Student: The target is a DUF1279 domain-containing protein from Stentor coeruleus, with this sequence: MASLFENWKKHLEEIGIDKNQIIKGTFVFTGIASLYVTSLWGLCYVLSPTRYLVNTIKWNYLTKAYENGMMKAKEAKFLQKMPEQYRGRLTLSFGEMLALKVVLAPVGLPFKVWLTVKIMQVTNQR

The starting design is this 92-residue minibinder: SMEKDIEKLDKKADETFEDFLDPIVSYLVAQMKSFKEIIKILEDKNNKNPEKEIKKIFKKMKKSYKKFIKGVEKVEKNFIKFQKKFVEEIEN

The two are predicted to dock like this:
Amino acid sequence: MASLFENWKKHLEEIGIDKNQIIKGTFVFTGIASLYVTSLWGLCYVLSPTRYLVNTIKWNYLTKAYENGMMKAKEAKFLQKMPEQYRGRLTLSFGEMLALKVVLAPVGLPFKVWLTVKIMQVTNQR
Amino acid sequence: SMEKDIEKLDKKADETFEDFLDPIVSYLVAQMKSFKEIIKILEDKNNKNPEKEIKKIFKKMKKSYKKFIKGVEKVEKNFIKFQKKFVEEIEN
């Protein structure tokens, strides 16, 4: 973990990080994180992969993440405002997405940081 | 530490995404309801004054848009506050 973040720090330094670059990086990262979450939510809406894996692979970590994700989804205000006909599936898939995001975090977070660095490098060379 | 700072940013990014969804969903639901009301008025052959009723609905839609803009501005302000703190922590 620490050596991975040191490598990311080196990549950020290569693109000329200063105050304005830190601010730009937070915007770029937030956009990427939003796309990542939206894509994962869409996958869960179409395929329900988390529910399939919980029932097939009896992995306690995944099962706990699933239960916690469902609890958080049921409490989400924006989901409670959805029309009744879509609310059920959107809530279930959002909870599945939260669980899957937790399980994938060791890969997902480095991916988001790596992609942020790449976009910063491309946009700064102009 | 850098690990802690990146984890704070990741958490804030997810929170900001969810905070944006609230005013967006509220606005879309309100506008769809208003559009359905307009269609009902236009399909009602017994309505002798549809223009007045539609004008009232347009007033509601305008109010909903203003509320949506205020909601988005609040989320933006909160993220900008976070950015200032994040920059200060990295520089120190």

How does it sit?

Tutor: Two binder helices lie against a largely helical surface. The first runs from target F5 past F29 and V37 to F78, forming salt bridges with target K112, K101 and K81. The second covers target I22, T26 and F27. Every structure and binding effect here is computed, not measured.

Student: What does E3Q+D22N do to the binder?

Tutor: Computed binding holds steady, so the starting sequence remains the working design. Q3 still touches target F5. N22 trades the salt bridge with target K81 for packing and a backbone hydrogen bond at F78, which may compensate.

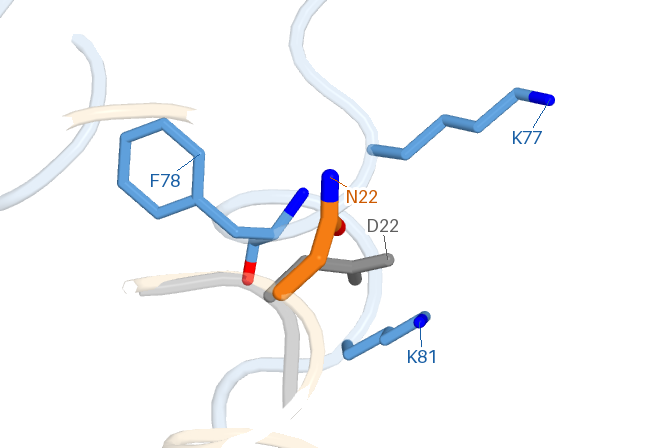
D22N near target F78 and K81, with the old side chain gray, the new one orange and target residues blue. Only one of the repeated predictions is pictured each time, with dashes for its possible hydrogen bonds; the text counts only contacts that most of the models share.

Student: And L9F+F17A?

Tutor: Computed binding drops sharply, and the pair is discarded. Binder L9 rests on target T26 and F29, and F17 on target S34 and V37, but the variant cannot be placed reliably. Crowding at 9 or lost contact at 17 could be responsible.

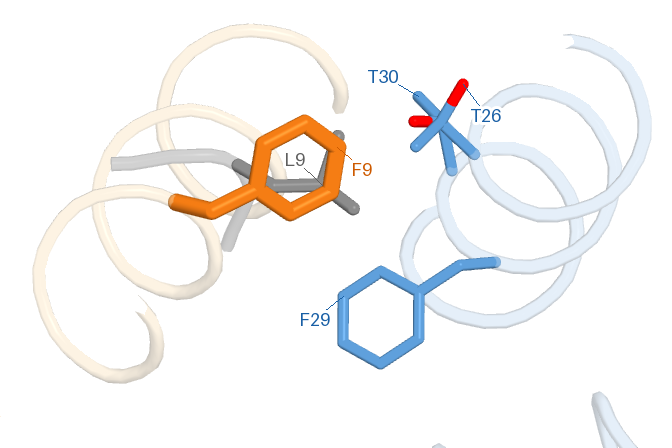
L9F beside target T26, F29 and T30.

Student: What about V25Y+S26A+F86L?

Tutor: That round is expected to hurt, so we leave it behind. Y25 reaches target P83 and keeps M82, but loses F78 and K81. Alanine cannot make serine's hydrogen bond to target K81, and L86 leaves target I22 and only grazes T26. Any of these losses could contribute.

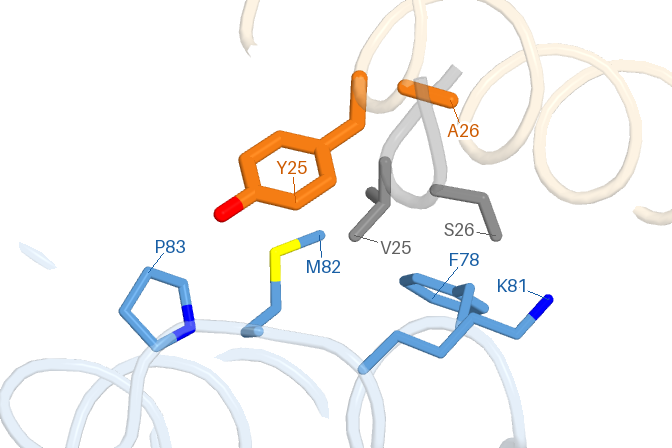
V25Y and S26A with target F78, K81, M82 and P83.

Student: How does L9N+F79H fare?

Tutor: It is strongly disfavored by the calculation and set aside, with no dependable binding arrangement. Binder L9 and F79 normally share target T26, with F79 also covering F27 and T30. More polar replacements probably suit this greasy patch poorly.

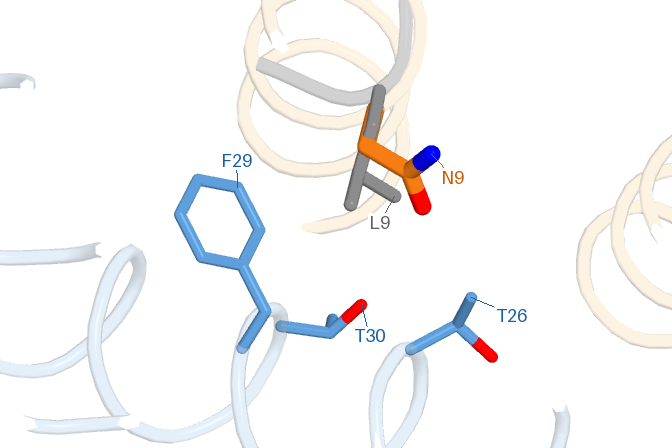
L9N near target T26, F29 and T30.

Student: And F17P+L21M+Q83R?

Tutor: These are predicted to destabilize the complex severely, so they go too. The model is too uncertain to show what replaces binder L21's contact with target F78, or Q83's hydrogen bond to target T26. Proline, lacking a backbone NH, may disrupt the first helix, though it isn't tested alone.

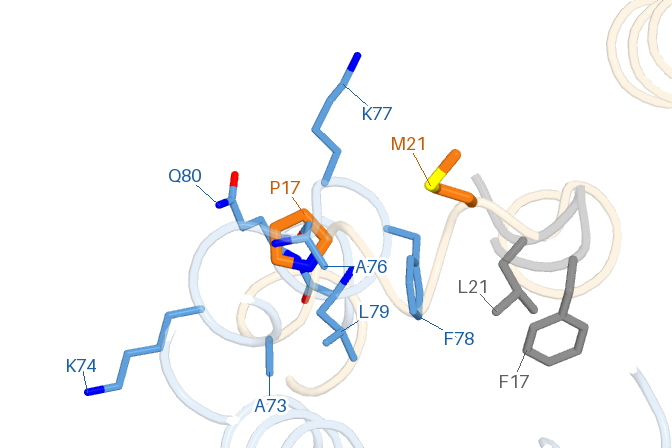
F17P and L21M overlaid on the earlier design's pose, near target K77, F78 and L79.

Student: What happens with D10W+E18V?

Tutor: Computed binding falls steeply, and neither edit stays. No trustworthy pose emerges. Tryptophan cannot make binder D10's salt bridge with target K112 and may crowd F29 and L109. Valine, shorter and less comfortable in a helix than E18, may miss target F94.

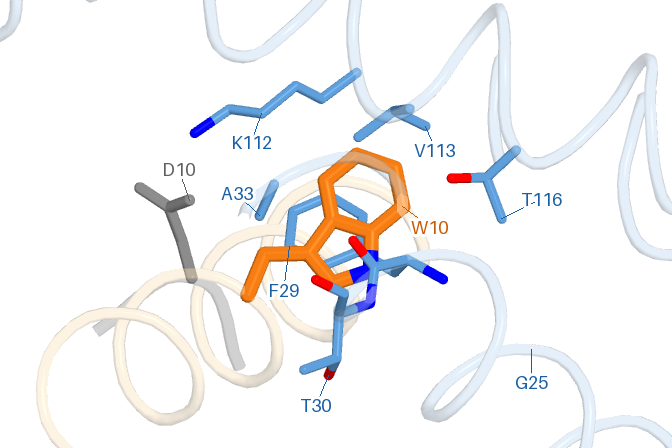
D10W superimposed on the earlier design's pose, beside target F29, K112 and V113.

Student: What about D14M+E18R?

Tutor: The calculation shows no real preference, so the working design stands. M14 gives up the salt bridge to target K101 but packs against it and V37, F94 and L98, while binder D10 takes over the bridge. R18 still touches target F94, suggesting that contact needs no negative charge.

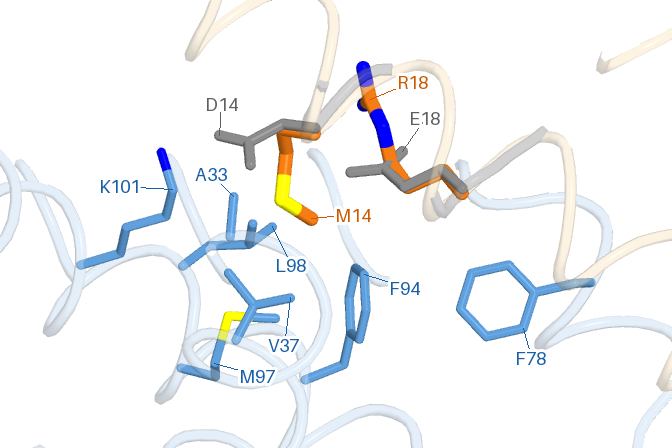
D14M and E18R among target V37, F94, L98 and K101.

Student: And E3L+D10Q?

Tutor: It is level by the score and isn't adopted. L3 keeps target F5, and binder I6 gains target V113. Q10 still lies on target F29 and L109 and hydrogen-bonds to K112, so a neutral polar group apparently can serve here.

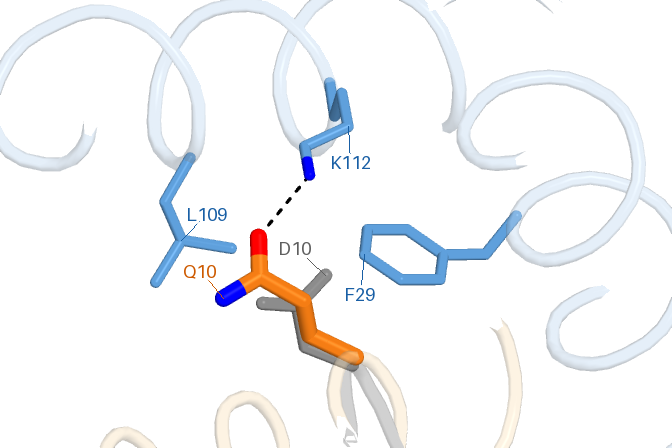
D10Q with target F29, L109 and K112.

Student: How about M2Y+F79E?

Tutor: That is expected to hurt badly, and is dropped. The variant has no reliable placement, so whether Y2 retains methionine's contact with target K9 is unclear. Burying glutamate against target F27, where binder F79 sat, is plausibly costly.

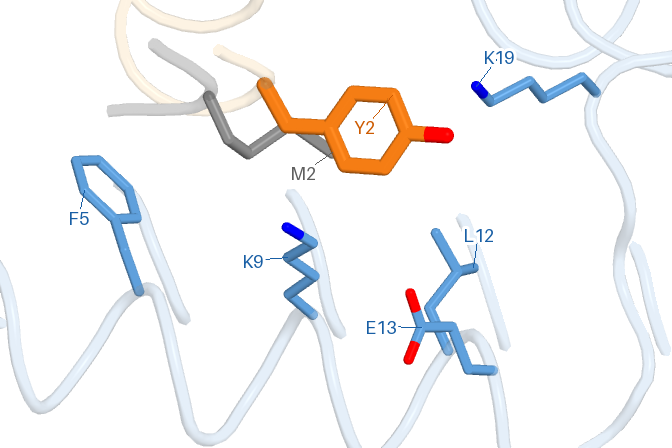
M2Y near target F5, K9 and L12.

Student: What does E18Y+E91L do?

Tutor: Computed binding goes up, and this becomes the working design. Binder E18 touched only target F94, whereas Y18 adds V37 and L98. E91 just brushed target K19, while L91 settles against I22. Both put nonpolar surface on hydrophobic residues, a likely explanation, but their shares can't be separated.

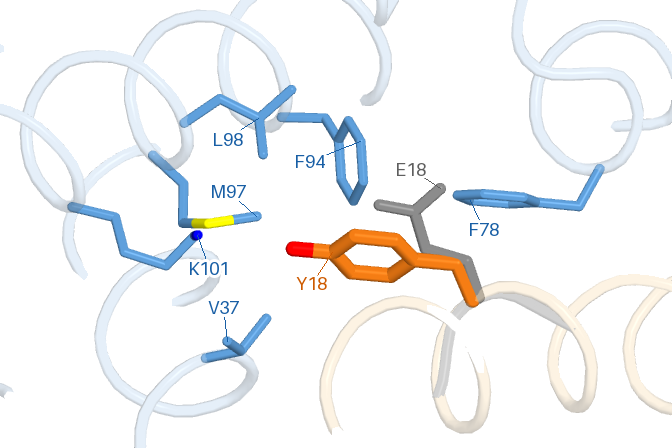
E18Y amid target V37, F94 and L98.

Student: And L21Y+N47Y+K84D?

Tutor: That variant is inferior by the score, so it isn't kept. Y21 retains leucine's contact with target F78 and adds W41. Binder positions 47 and 84 make no lasting target contact before or after. The contacts don't explain the decline.

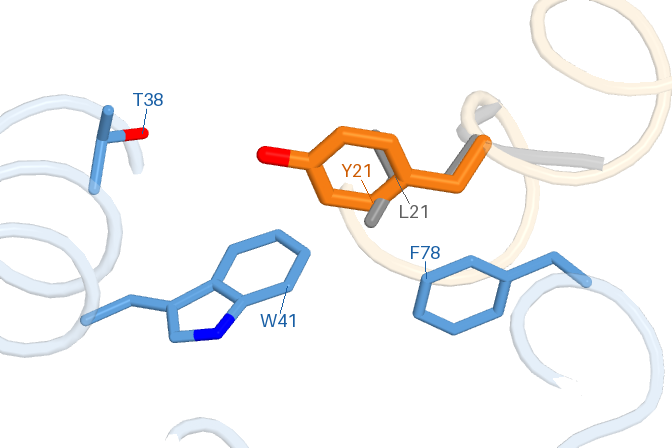
L21Y beside target T38, W41 and F78.

Student: What about F17T+E88D?

Tutor: Computed binding hardly moves, and we keep the working design. T17 preserves phenylalanine's packing on target S34 and V37 and adds a hydrogen bond to S34, perhaps offsetting its smaller size. Binder Y18 shifts from target V37 to M97. Position 88 stays clear of the target.

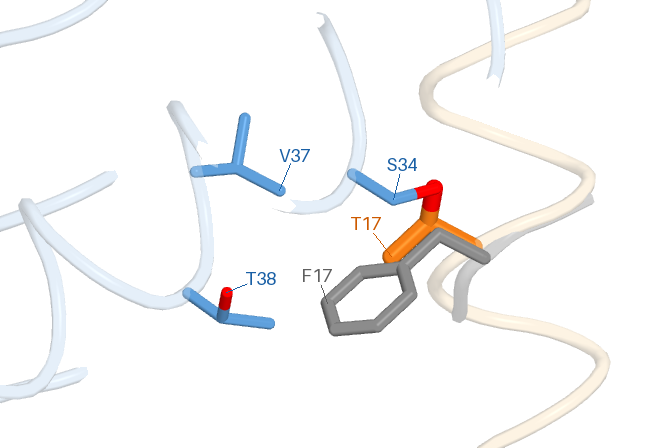
F17T near target S34, V37 and T38.

Student: And F17T+L21Y+F35K?

Tutor: Together they are predicted to stabilize the complex, and all three enter the working design. T17 again hydrogen-bonds to target S34. Y21 now hydrogen-bonds to target T38 and packs against W41, F78 and F94, where leucine touched only F78. Position 35 has no persistent contact either way. Perhaps the smaller residue at 17 lets tyrosine seat better than before, but the accompanying edits differ too.

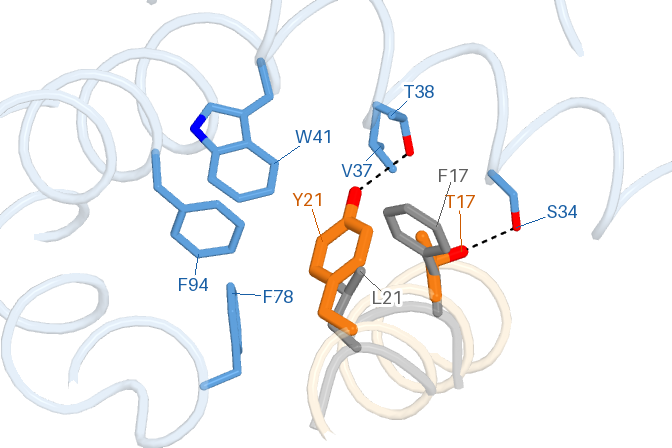
L21Y and F17T with target S34, T38, W41, F78 and F94.

Student: How does Y18F+F86L fare?

Tutor: It is expected neither to help nor to hurt, and isn't carried forward. F18 keeps target F94, M97 and L98 and adds V37, suggesting tyrosine's hydroxyl is dispensable. L86 again loses target I22 and most of its contact with T26, so gains and losses may cancel.

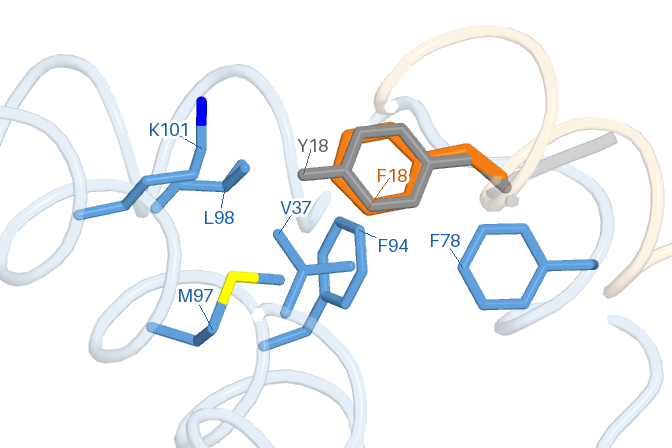
Y18F among target V37, F94, M97 and L98.

Student: What about D10N+Y18W+V25P?

Tutor: The calculation disfavors it heavily, leaving the working design unchanged. No credible pose shows the new contacts. Proline may kink the helix where binder V25 meets target F78, K81 and M82. Tryptophan could also crowd target F94, and asparagine forfeits the salt bridge to target K112.

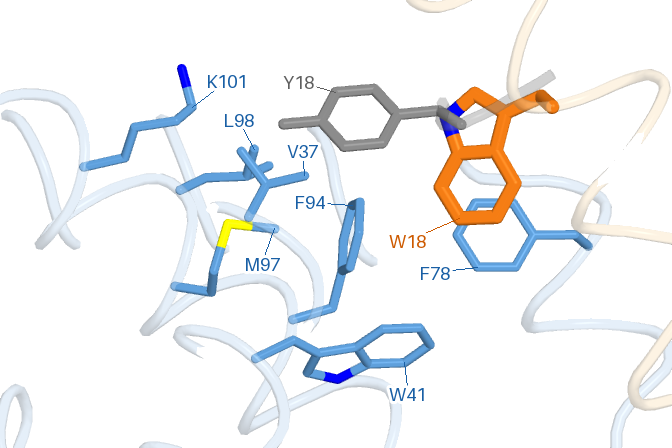
Y18W placed on the earlier design's pose, near target F94, M97 and L98.

Student: And S26T+V87A+I90V?

Tutor: Predicted stability is about the same, so these aren't retained. T26 in the binder keeps the hydroxyl that bonds to target K81. A87 and V90 both still touch target I22, with A87 exchanging K19 for I23. Binder E88 gains a salt bridge to target K19, while F79 and Q83 lose target F27, possibly an even trade.

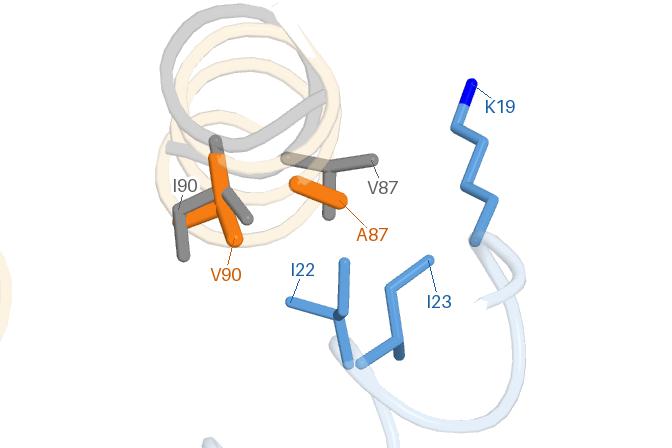
V87A and I90V beside target K19, I22 and I23.

Student: Which design comes out best overall?

Tutor: The one carrying F17T+E18Y+L21Y+F35K+E91L, superior to the start by the score and with a confidently predicted interface: SMEKDIEKLDKKADETTYDFYDPIVSYLVAQMKSKKEIIKILEDKNNKNPEKEIKKIFKKMKKSYKKFIKGVEKVEKNFIKFQKKFVEEILN

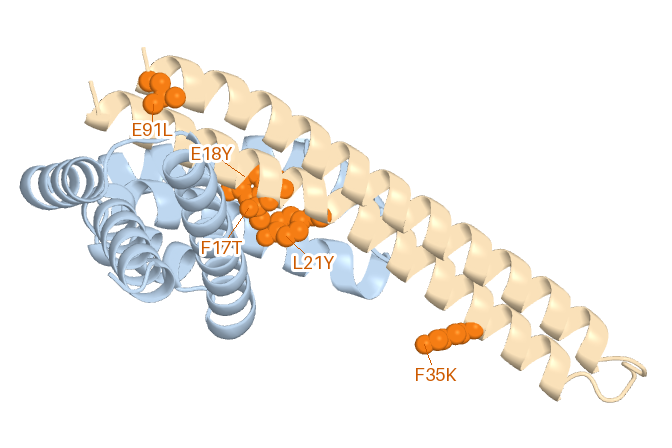
The whole final complex, with the target pale blue, the binder pale orange and side chains that differ from the start as orange spheres.

Student: So what does this target want from a binder?

Tutor: The predictions favor an aromatic ring at binder 18 against target F94, M97 and L98, and leucine at 91 against target I22. They favor tyrosine at 21, reaching target T38 and W41, when accompanied by threonine at 17 and lysine at 35.

Binder L9 and F79 appear to anchor the patch around target T26, F27 and F29, and V25 the patch at target F78 and M82. Every variant replacing one fares worse, though always alongside other edits. Binder 10, 14, 22 and 26 meet target lysines through acids or a hydroxyl, yet individual salt bridges seem replaceable when other contacts form. Positions 3, 87 and 90 look tolerant.

The predictions argue against proline within the first helix, polar or charged residues at 9 and 79, and possibly extra bulk at 9, 10 and 25. Since edits always come in groups, these preferences remain inferences.